The surface of the target that this binder covers is mostly helical, with a short loop at one edge. It is a mixed patch: asparagines and greasy side chains sit among several acidic residues, with an arginine and a histidine close by. The target is a DUF86 domain-containing protein from Campylobacterales, and the binder is a nanobody, a single antibody domain that reaches its target mainly through three loops, CDR1 to CDR3. All structures and outcomes here are computed rather than measured, and real binding may differ.

Target sequence: MSRVIELFLFDVLVAICKIEKTISDFDNSNDLKHNYLAWDSVIREFEIIGEAAKHLLDADILEKDKREIVNFRNVLVHEYFGIDEDEVYEIGKYKLQALKQTIISKIRCIENNLKLELIEDFLEENNYLHFIKIELENLK
Starting nanobody sequence: QVQLQESGGGLVQPGGSLRLSCAASGDIDSISAMGWYRQSPGKQRELVATIVSGKLPLHVYSVKGRFTISRENAKNAWYLQMNSLKPEDTGVYYCHAVIDPDDSSWGQGTQVTVSS

Computed backbone of the complex, before any changes:
Amino acid sequence: MSRVIELFLFDVLVAICKIEKTISDFDNSNDLKHNYLAWDSVIREFEIIGEAAKHLLDADILEKDKREIVNFRNVLVHEYFGIDEDEVYEIGKYKLQALKQTIISKIRCIENNLKLELIEDFLEENNYLHFIKIELENLK
Amino acid sequence: QVQLQESGGGLVQPGGSLRLSCAASGDIDSISAMGWYRQSPGKQRELVATIVSGKLPLHVYSVKGRFTISRENAKNAWYLQMNSLKPEDTGVYYCHAVIDPDDSSWGQGTQVTVSS
Repeated sequence: MSRVIELFLFDVLVAICKIEKTISDFDNSNDLKHNYLAWDSVIREFEIIGEAAKHLLDADILEKDKREIVNFRNVLVHEYFGIDEDEVYEIGKYKLQALKQTIISKIRCIENNLKLELIEDFLEENNYLHFIKIELENLK
Repeated sequence: QVQLQESGGGLVQPGGSLRLSCAASGDIDSISAMGWYRQSPGKQRELVATIVSGKLPLHVYSVKGRFTISRENAKNAWYLQMNSLKPEDTGVYYCHAVIDPDDSSWGQGTQVTVSS
């Protein structure tokens, strides 16, 4: 039961790391948007973050001030073609760090046996992504 | 359910200002974001401004620096302050409440006409 809820913490972490990695290849929002693979990937990862964060909020694992990322996901779903690429770029590049640190803090509070088991499960799924592997190993 | 009513539109000269209001009723706490859209003659409806419930700012594209969206929590009202209006800002302005991925609500719209 609680193992399912804690998995959403890792879903958010992995999605944030993917956004950070993808955006790091771009110096501006215009170049990001005009690379459709990168753009669609960033948008998809925000959708994953919003869905996982909603579960964590509903379970009182995240505090209500984190609902803003869920609300942002809802805007992306409804307003995809009107979304200002500067805002997507700015949020992805500069504003996810606070959420990332909160998520890491929550992961570190997981009971140790369960935490290590979940880390190993996520390593097995993501070890082909070196930047994710480093992030997960650092949680041990 | 959420019901929305726009107000504040009208005729204004180029360079002038208007403040649009969107009054919301019903399940206000379910609103994830409030947006303003406009539909100019012969064009598709386009996003003008969005404010995400909470503290994440979202800015509009072609009106950045001229239009400001804000919320007055005590009145369950959202505002679009439009400054330095241009003829191309003419259109019907709608407020749009986003509830969740599958649910949203639209207002009836208010006409803004920028003409000398």

Numbering runs sequentially along each chain as shown, not by an antibody numbering scheme. In the starting model, binder Ser32 in CDR1 meets target Asn71 and Asn74. The CDR2 residues run along target Glu68, Asn71, Phe72, Val75 and Glu87, while CDR3 lies over target Arg73, Asn74 and His78. Framework residues Tyr37 and Leu47 reach target Glu79. This nanobody is the first baseline, and each design is compared with the best one so far.

The first design carries the mutation S32D. Ser32 of the binder, in CDR1, hydrogen-bonds to target Asn71 and Asn74 and rests against both. With S32D applied, binding to the target is presumably reduced, and the baseline stays as it is. The model does not settle on a reliable placement for Asp32, so no new contacts can be read. Aspartate is larger than serine and negatively charged, and either property may suit this small, neutral contact poorly.

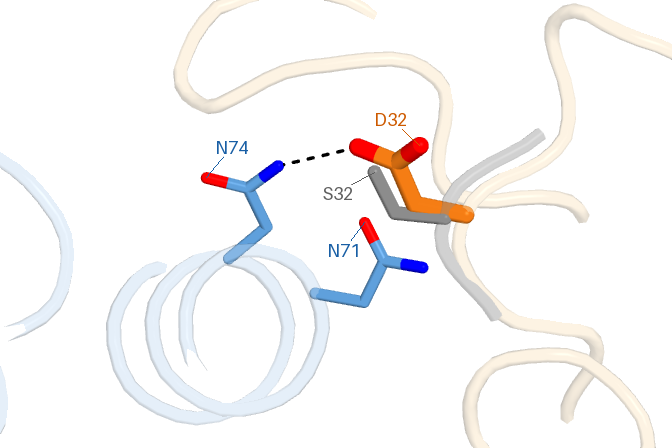
Close-up of S32D with target Asn71 and Asn74; the old side chain is gray, the new one orange and the target's residues blue. These views use one predicted model apiece and draw its polar contacts as dashes; the text follows the consensus of the predictions, so the two can differ.

The next design carries P101V, in CDR3. Pro101 of the binder lies against target Arg73, and its backbone hydrogen-bonds to target His78. Under the P101V variant, interaction with the target is predicted to be favoured, and the mutation is carried forward into a new baseline. Val101 keeps both contacts and adds target Val77. Elsewhere, binder Leu58 now reaches target Ile91, Val60 meets target Asp84, and Lys64 forms a salt bridge with the same aspartate. The added contact between two greasy valines is a likely part of the gain.

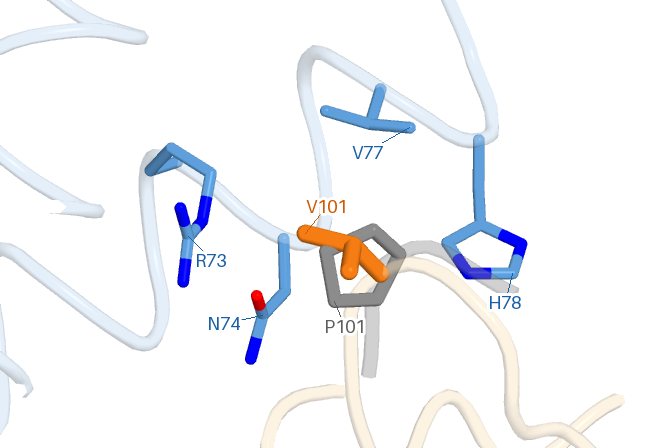
Close-up of P101V with target Arg73, Asn74, Val77 and His78.

Two mutations come together in the next design, S32T/K55R. Binder Ser32 still bonds to target Asn71 and Asn74; binder Lys55, in CDR2, makes a backbone hydrogen bond to target Glu68. The S32T/K55R variant is scored against the baseline, and its predicted binding is judged far worse. The baseline is unchanged. Neither new side chain is placed with confidence. Arginine keeps the positive charge of lysine, so charge alone does not account for the loss, and the pair does not show which mutation matters.

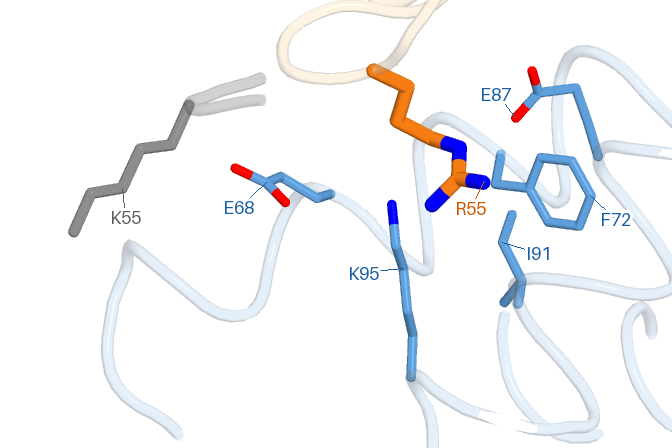
Close-up of K55R, laid onto the earlier design's pose, with target Glu68, Phe72, Glu87, Ile91 and Lys95.

S53W is tried next. Ser53 of the binder, in CDR2, makes a backbone hydrogen bond to target Asn71. With S53W applied, binding to the target is presumably strongly reduced, and the baseline stands. The position of Trp53 is too uncertain to assign contacts. Tryptophan is far bulkier than serine, so crowding is a plausible cause.

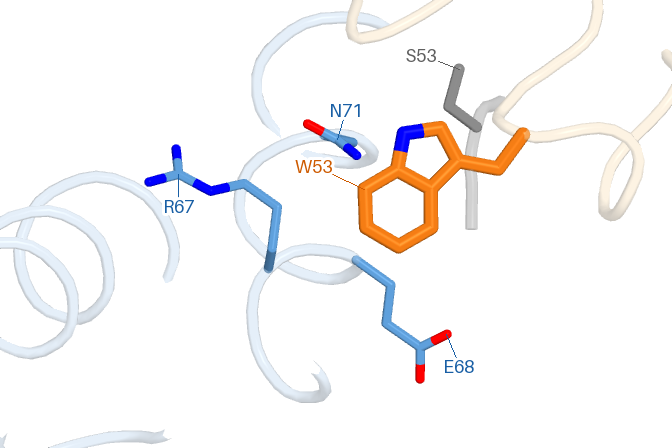
Close-up of S53W with target Arg67, Glu68 and Asn71.

V52R/V101L changes one residue in each of two loops. Binder Val52, in CDR2, packs against target Asn71 and Val75. Binder Val101, in CDR3, touches target Arg73 and Val77 and keeps its backbone hydrogen bond to target His78. Under the V52R/V101L variant, interaction with the target is predicted to be strongly disfavoured, and neither mutation is kept. No dependable contacts emerge for Arg52 or Leu101. A charged arginine in place of a greasy valine near target Val75 may be part of the problem, but the pair leaves the shares open.

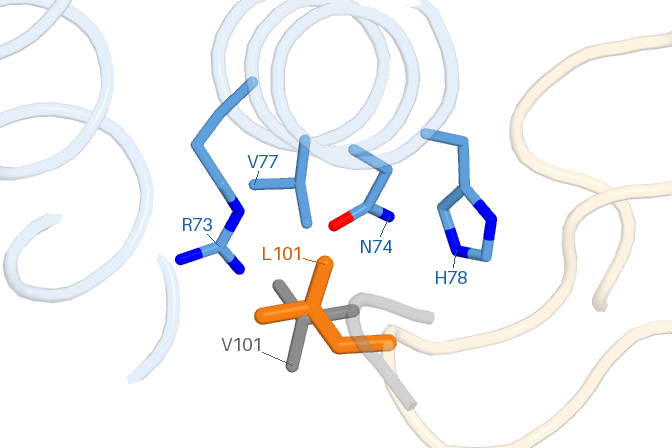
Close-up of V101L, laid onto the earlier design's pose, with target Arg73, Asn74, Val77 and His78.

S32T now appears alone. Binder Ser32 has the same hydrogen bonds and packing with target Asn71 and Asn74 as before. The S32T variant is scored against the baseline, and its predicted binding is judged far worse. The baseline keeps its serine. Thr32 has no trustworthy placement. Threonine retains the hydroxyl and adds only a methyl group, which suggests that there is little spare room here. This mutation alone could account for the failure of S32T/K55R, so K55R remains unjudged.

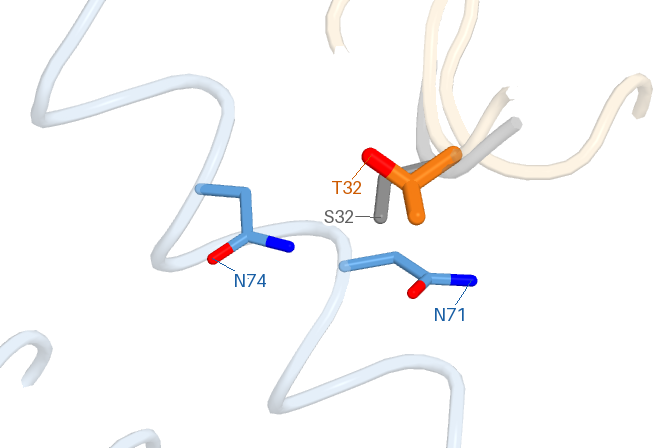
Close-up of S32T with target Asn71 and Asn74.

S53R/G54K alters two neighbours in CDR2. Binder Ser53 offers its backbone hydrogen bond to target Asn71, while binder Gly54 only grazes target Glu68. With S53R/G54K applied, binding to the target is presumably strongly reduced, and the baseline does not move. Both new side chains are left without a clear position. Two long, positively charged residues might be expected to welcome a nearby glutamate, yet any such attraction does not rescue the design. Added bulk is one possible reason, and the two effects cannot be separated here.

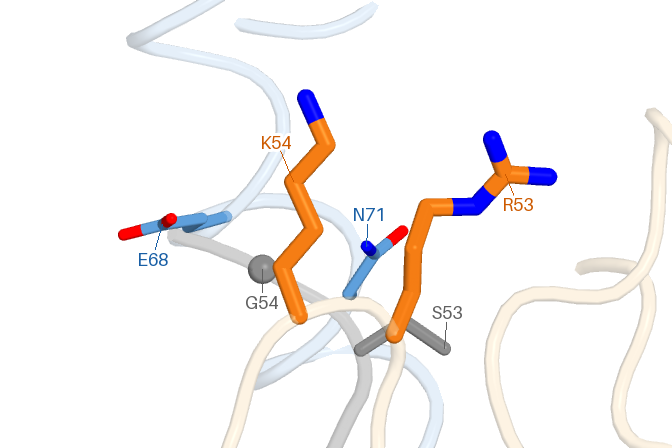
Close-up of S53R and G54K with target Glu68 and Asn71.

G54R tests the glycine position by itself. Binder Gly54 has only its slight contact with target Glu68. Under the G54R variant, interaction with the target is predicted to be strongly disfavoured, so glycine stays in the baseline. Arg54 cannot be placed reliably. Its charge is opposite to that of target Glu68, so the likelier difficulty is the size of arginine where glycine has no side chain at all.

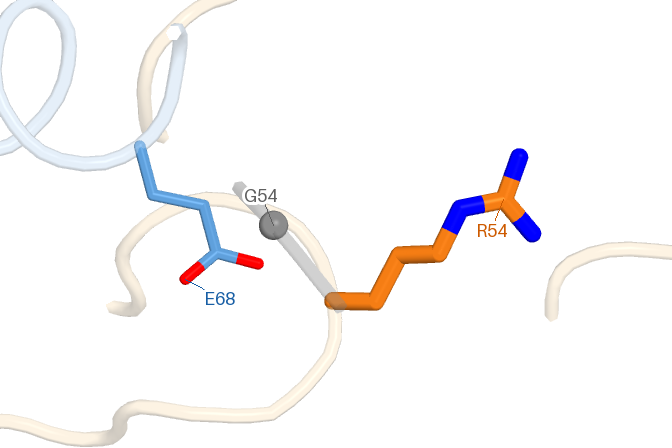
Close-up of G54R, laid onto the earlier design's pose, with target Glu68.

S53P/V98A again joins CDR2 to CDR3. Binder Ser53 holds target Asn71 through its backbone, and binder Val98 packs against target Asn74 and His78. The S53P/V98A variant is scored against the baseline, and its predicted binding is judged far worse. Both mutations are dropped. Neither Pro53 nor Ala98 has a pose firm enough to interpret. Alanine offers less greasy surface than valine, but this design cannot say whether that or the proline does the damage.

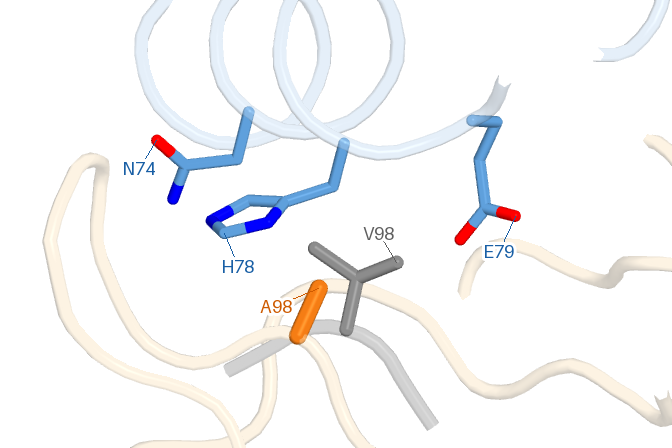
Close-up of V98A with target Asn74, His78 and Glu79.

V98A follows alone. The binder valine it replaces covers target Asn74 and His78. With V98A applied, binding to the target is presumably strongly reduced, and Val98 remains in the baseline. Ala98 again lacks a confident placement. The smaller side chain probably fills the contact less well. Since V98A is enough for a large loss, the effect of S53P stays unknown.

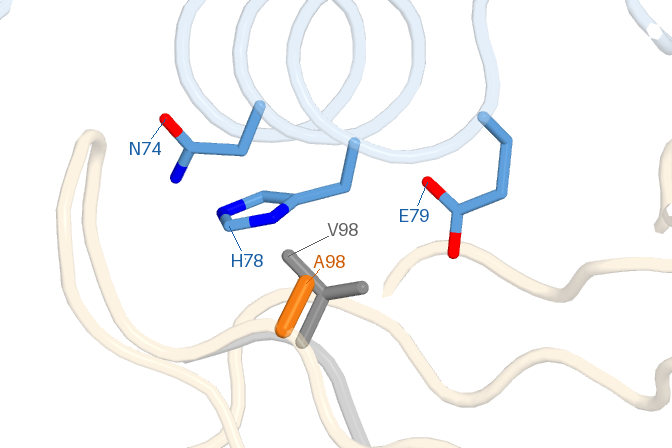
Close-up of V98A with target Asn74, His78 and Glu79.

L58K moves to the far end of CDR2. Binder Leu58 packs on target Phe72 and Ile91, two greasy residues. Under the L58K variant, interaction with the target is predicted to be strongly disfavoured, and the baseline holds. The model gives no clear contacts for Lys58. Lysine puts a positive charge where leucine met greasy surface, which is a reasonable explanation even with acidic residues in the area.

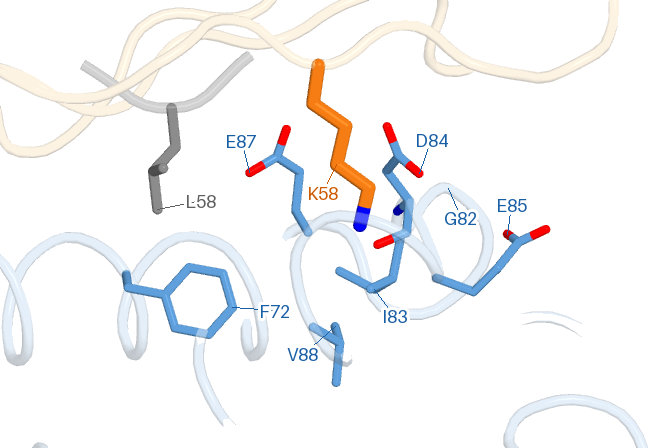
Close-up of L58K, laid onto the earlier design's pose, with target Phe72, Gly82, Ile83, Asp84, Glu85, Glu87 and Val88.

V101L is now separated from V52R. Binder Val101 touches target Arg73 and Val77, with its backbone bonded to target His78. The V101L variant is scored against the baseline, and its predicted binding is judged worse, so valine is retained. Leu101 makes all the same contacts, but a salt bridge between binder Asp100 and target Lys54 disappears. That loss may contribute; the contacts at position 101 do not explain the result. The drop is smaller than the one for V52R/V101L, which hints that V52R is harmful too.

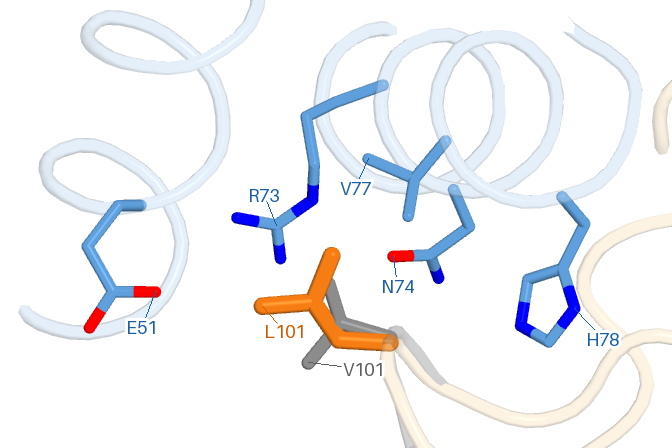
Close-up of V101L with target Glu51, Arg73, Asn74, Val77 and His78.

S32D returns, this time on the baseline that contains Val101. Binder Ser32 still hydrogen-bonds to target Asn71 and Asn74 and packs on them. With S32D applied, binding to the target is presumably strongly reduced, and serine stays. Asp32 once more has no settled position. Aspartate and threonine are both larger than serine, and both fail here, so a tight fit is the simplest shared reading, with charge a possible extra burden for aspartate.

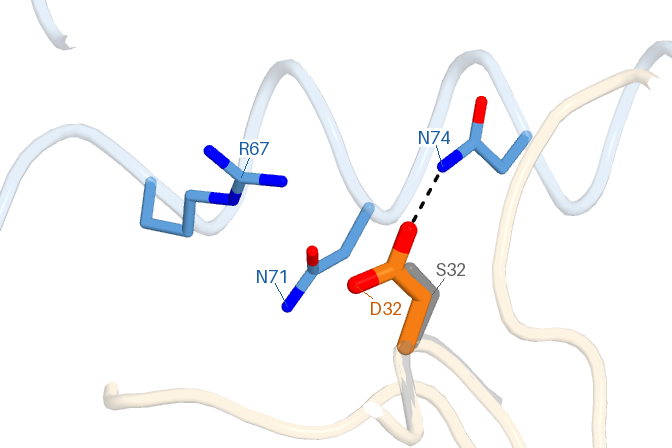
Close-up of S32D with target Arg67, Asn71 and Asn74.

L56Y/D103N changes CDR2 and CDR3 together. Binder Leu56 makes a backbone hydrogen bond to target Glu68, and binder Asp103 lies at the margin of target His78. Under the L56Y/D103N variant, interaction with the target is predicted to be favoured, and both mutations enter the baseline. Tyr56 hydrogen-bonds to target Glu68 and packs on it, while Asn103 stays marginal. Binder Thr50 gains a hydrogen bond and packing with target Glu79 but leaves target Val75; binder Ser53 gains a hydrogen bond to target Asn71; binder Tyr37 loses its contacts with target Glu79. Tyrosine brings a polar hydroxyl that suits a glutamate, though the gain belongs to the pair.

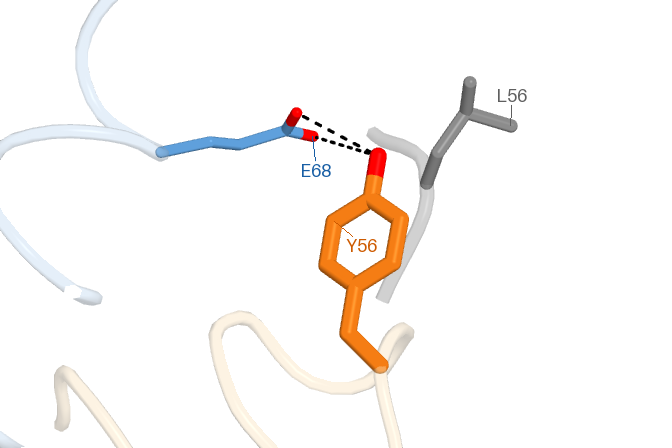
Close-up of L56Y, with the old binder laid onto the new pose, and target Glu68.

V98I revisits CDR3. Binder Val98 packs on target Asn74 and His78. The V98I variant is scored against the baseline, and its predicted binding is judged better, so isoleucine is carried forward. Ile98 keeps both contacts and adds target Val75 and Glu79, while binder Thr50 regains target Val75. The slightly larger greasy side chain probably covers more of the surface.

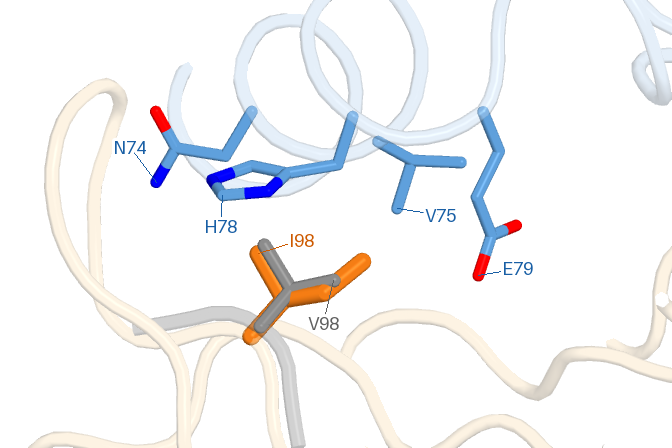
Close-up of V98I with target Asn74, Val75, His78 and Glu79.

This is the best design overall. It carries P101V, L56Y, D103N and V98I, and its predicted binding is far better than that of the starting nanobody, with moderate confidence in the modelled interface.

Final nanobody sequence: QVQLQESGGGLVQPGGSLRLSCAASGDIDSISAMGWYRQSPGKQRELVATIVSGKYPLHVYSVKGRFTISRENAKNAWYLQMNSLKPEDTGVYYCHAIIDVDNSSWGQGTQVTVSS

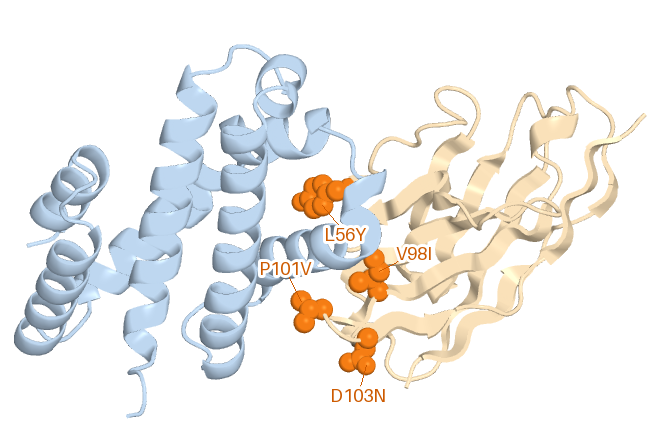
The whole final complex, with the target pale blue, the binder pale orange and the side chains that differ from the start shown as orange spheres.

Taken together, the predictions favor a binder that fits this surface closely. At position 32 they favor a small, neutral serine facing target Asn71 and Asn74; threonine and aspartate both lose. At position 98 they favor greasy bulk against target Asn74, Val75 and His78, with isoleucine ahead of valine and alanine well behind. At position 101 they favor valine beside target Arg73 and Val77, over both proline and leucine.

In CDR2, leucine suits position 58 better than lysine does, and glycine at 54 should not give way to arginine. Serine at 53 is best left alone: tryptophan fails there, while arginine and proline were seen only alongside other mutations. Valine at 52 also looks worth keeping, on less direct evidence. Tyrosine at 56 is a promising partner for target Glu68, although its benefit is not separated from that of D103N, and K55R has no verdict of its own. Above all, the predictions advise against adding long or charged side chains in the middle of CDR2 merely because the target has acidic residues nearby.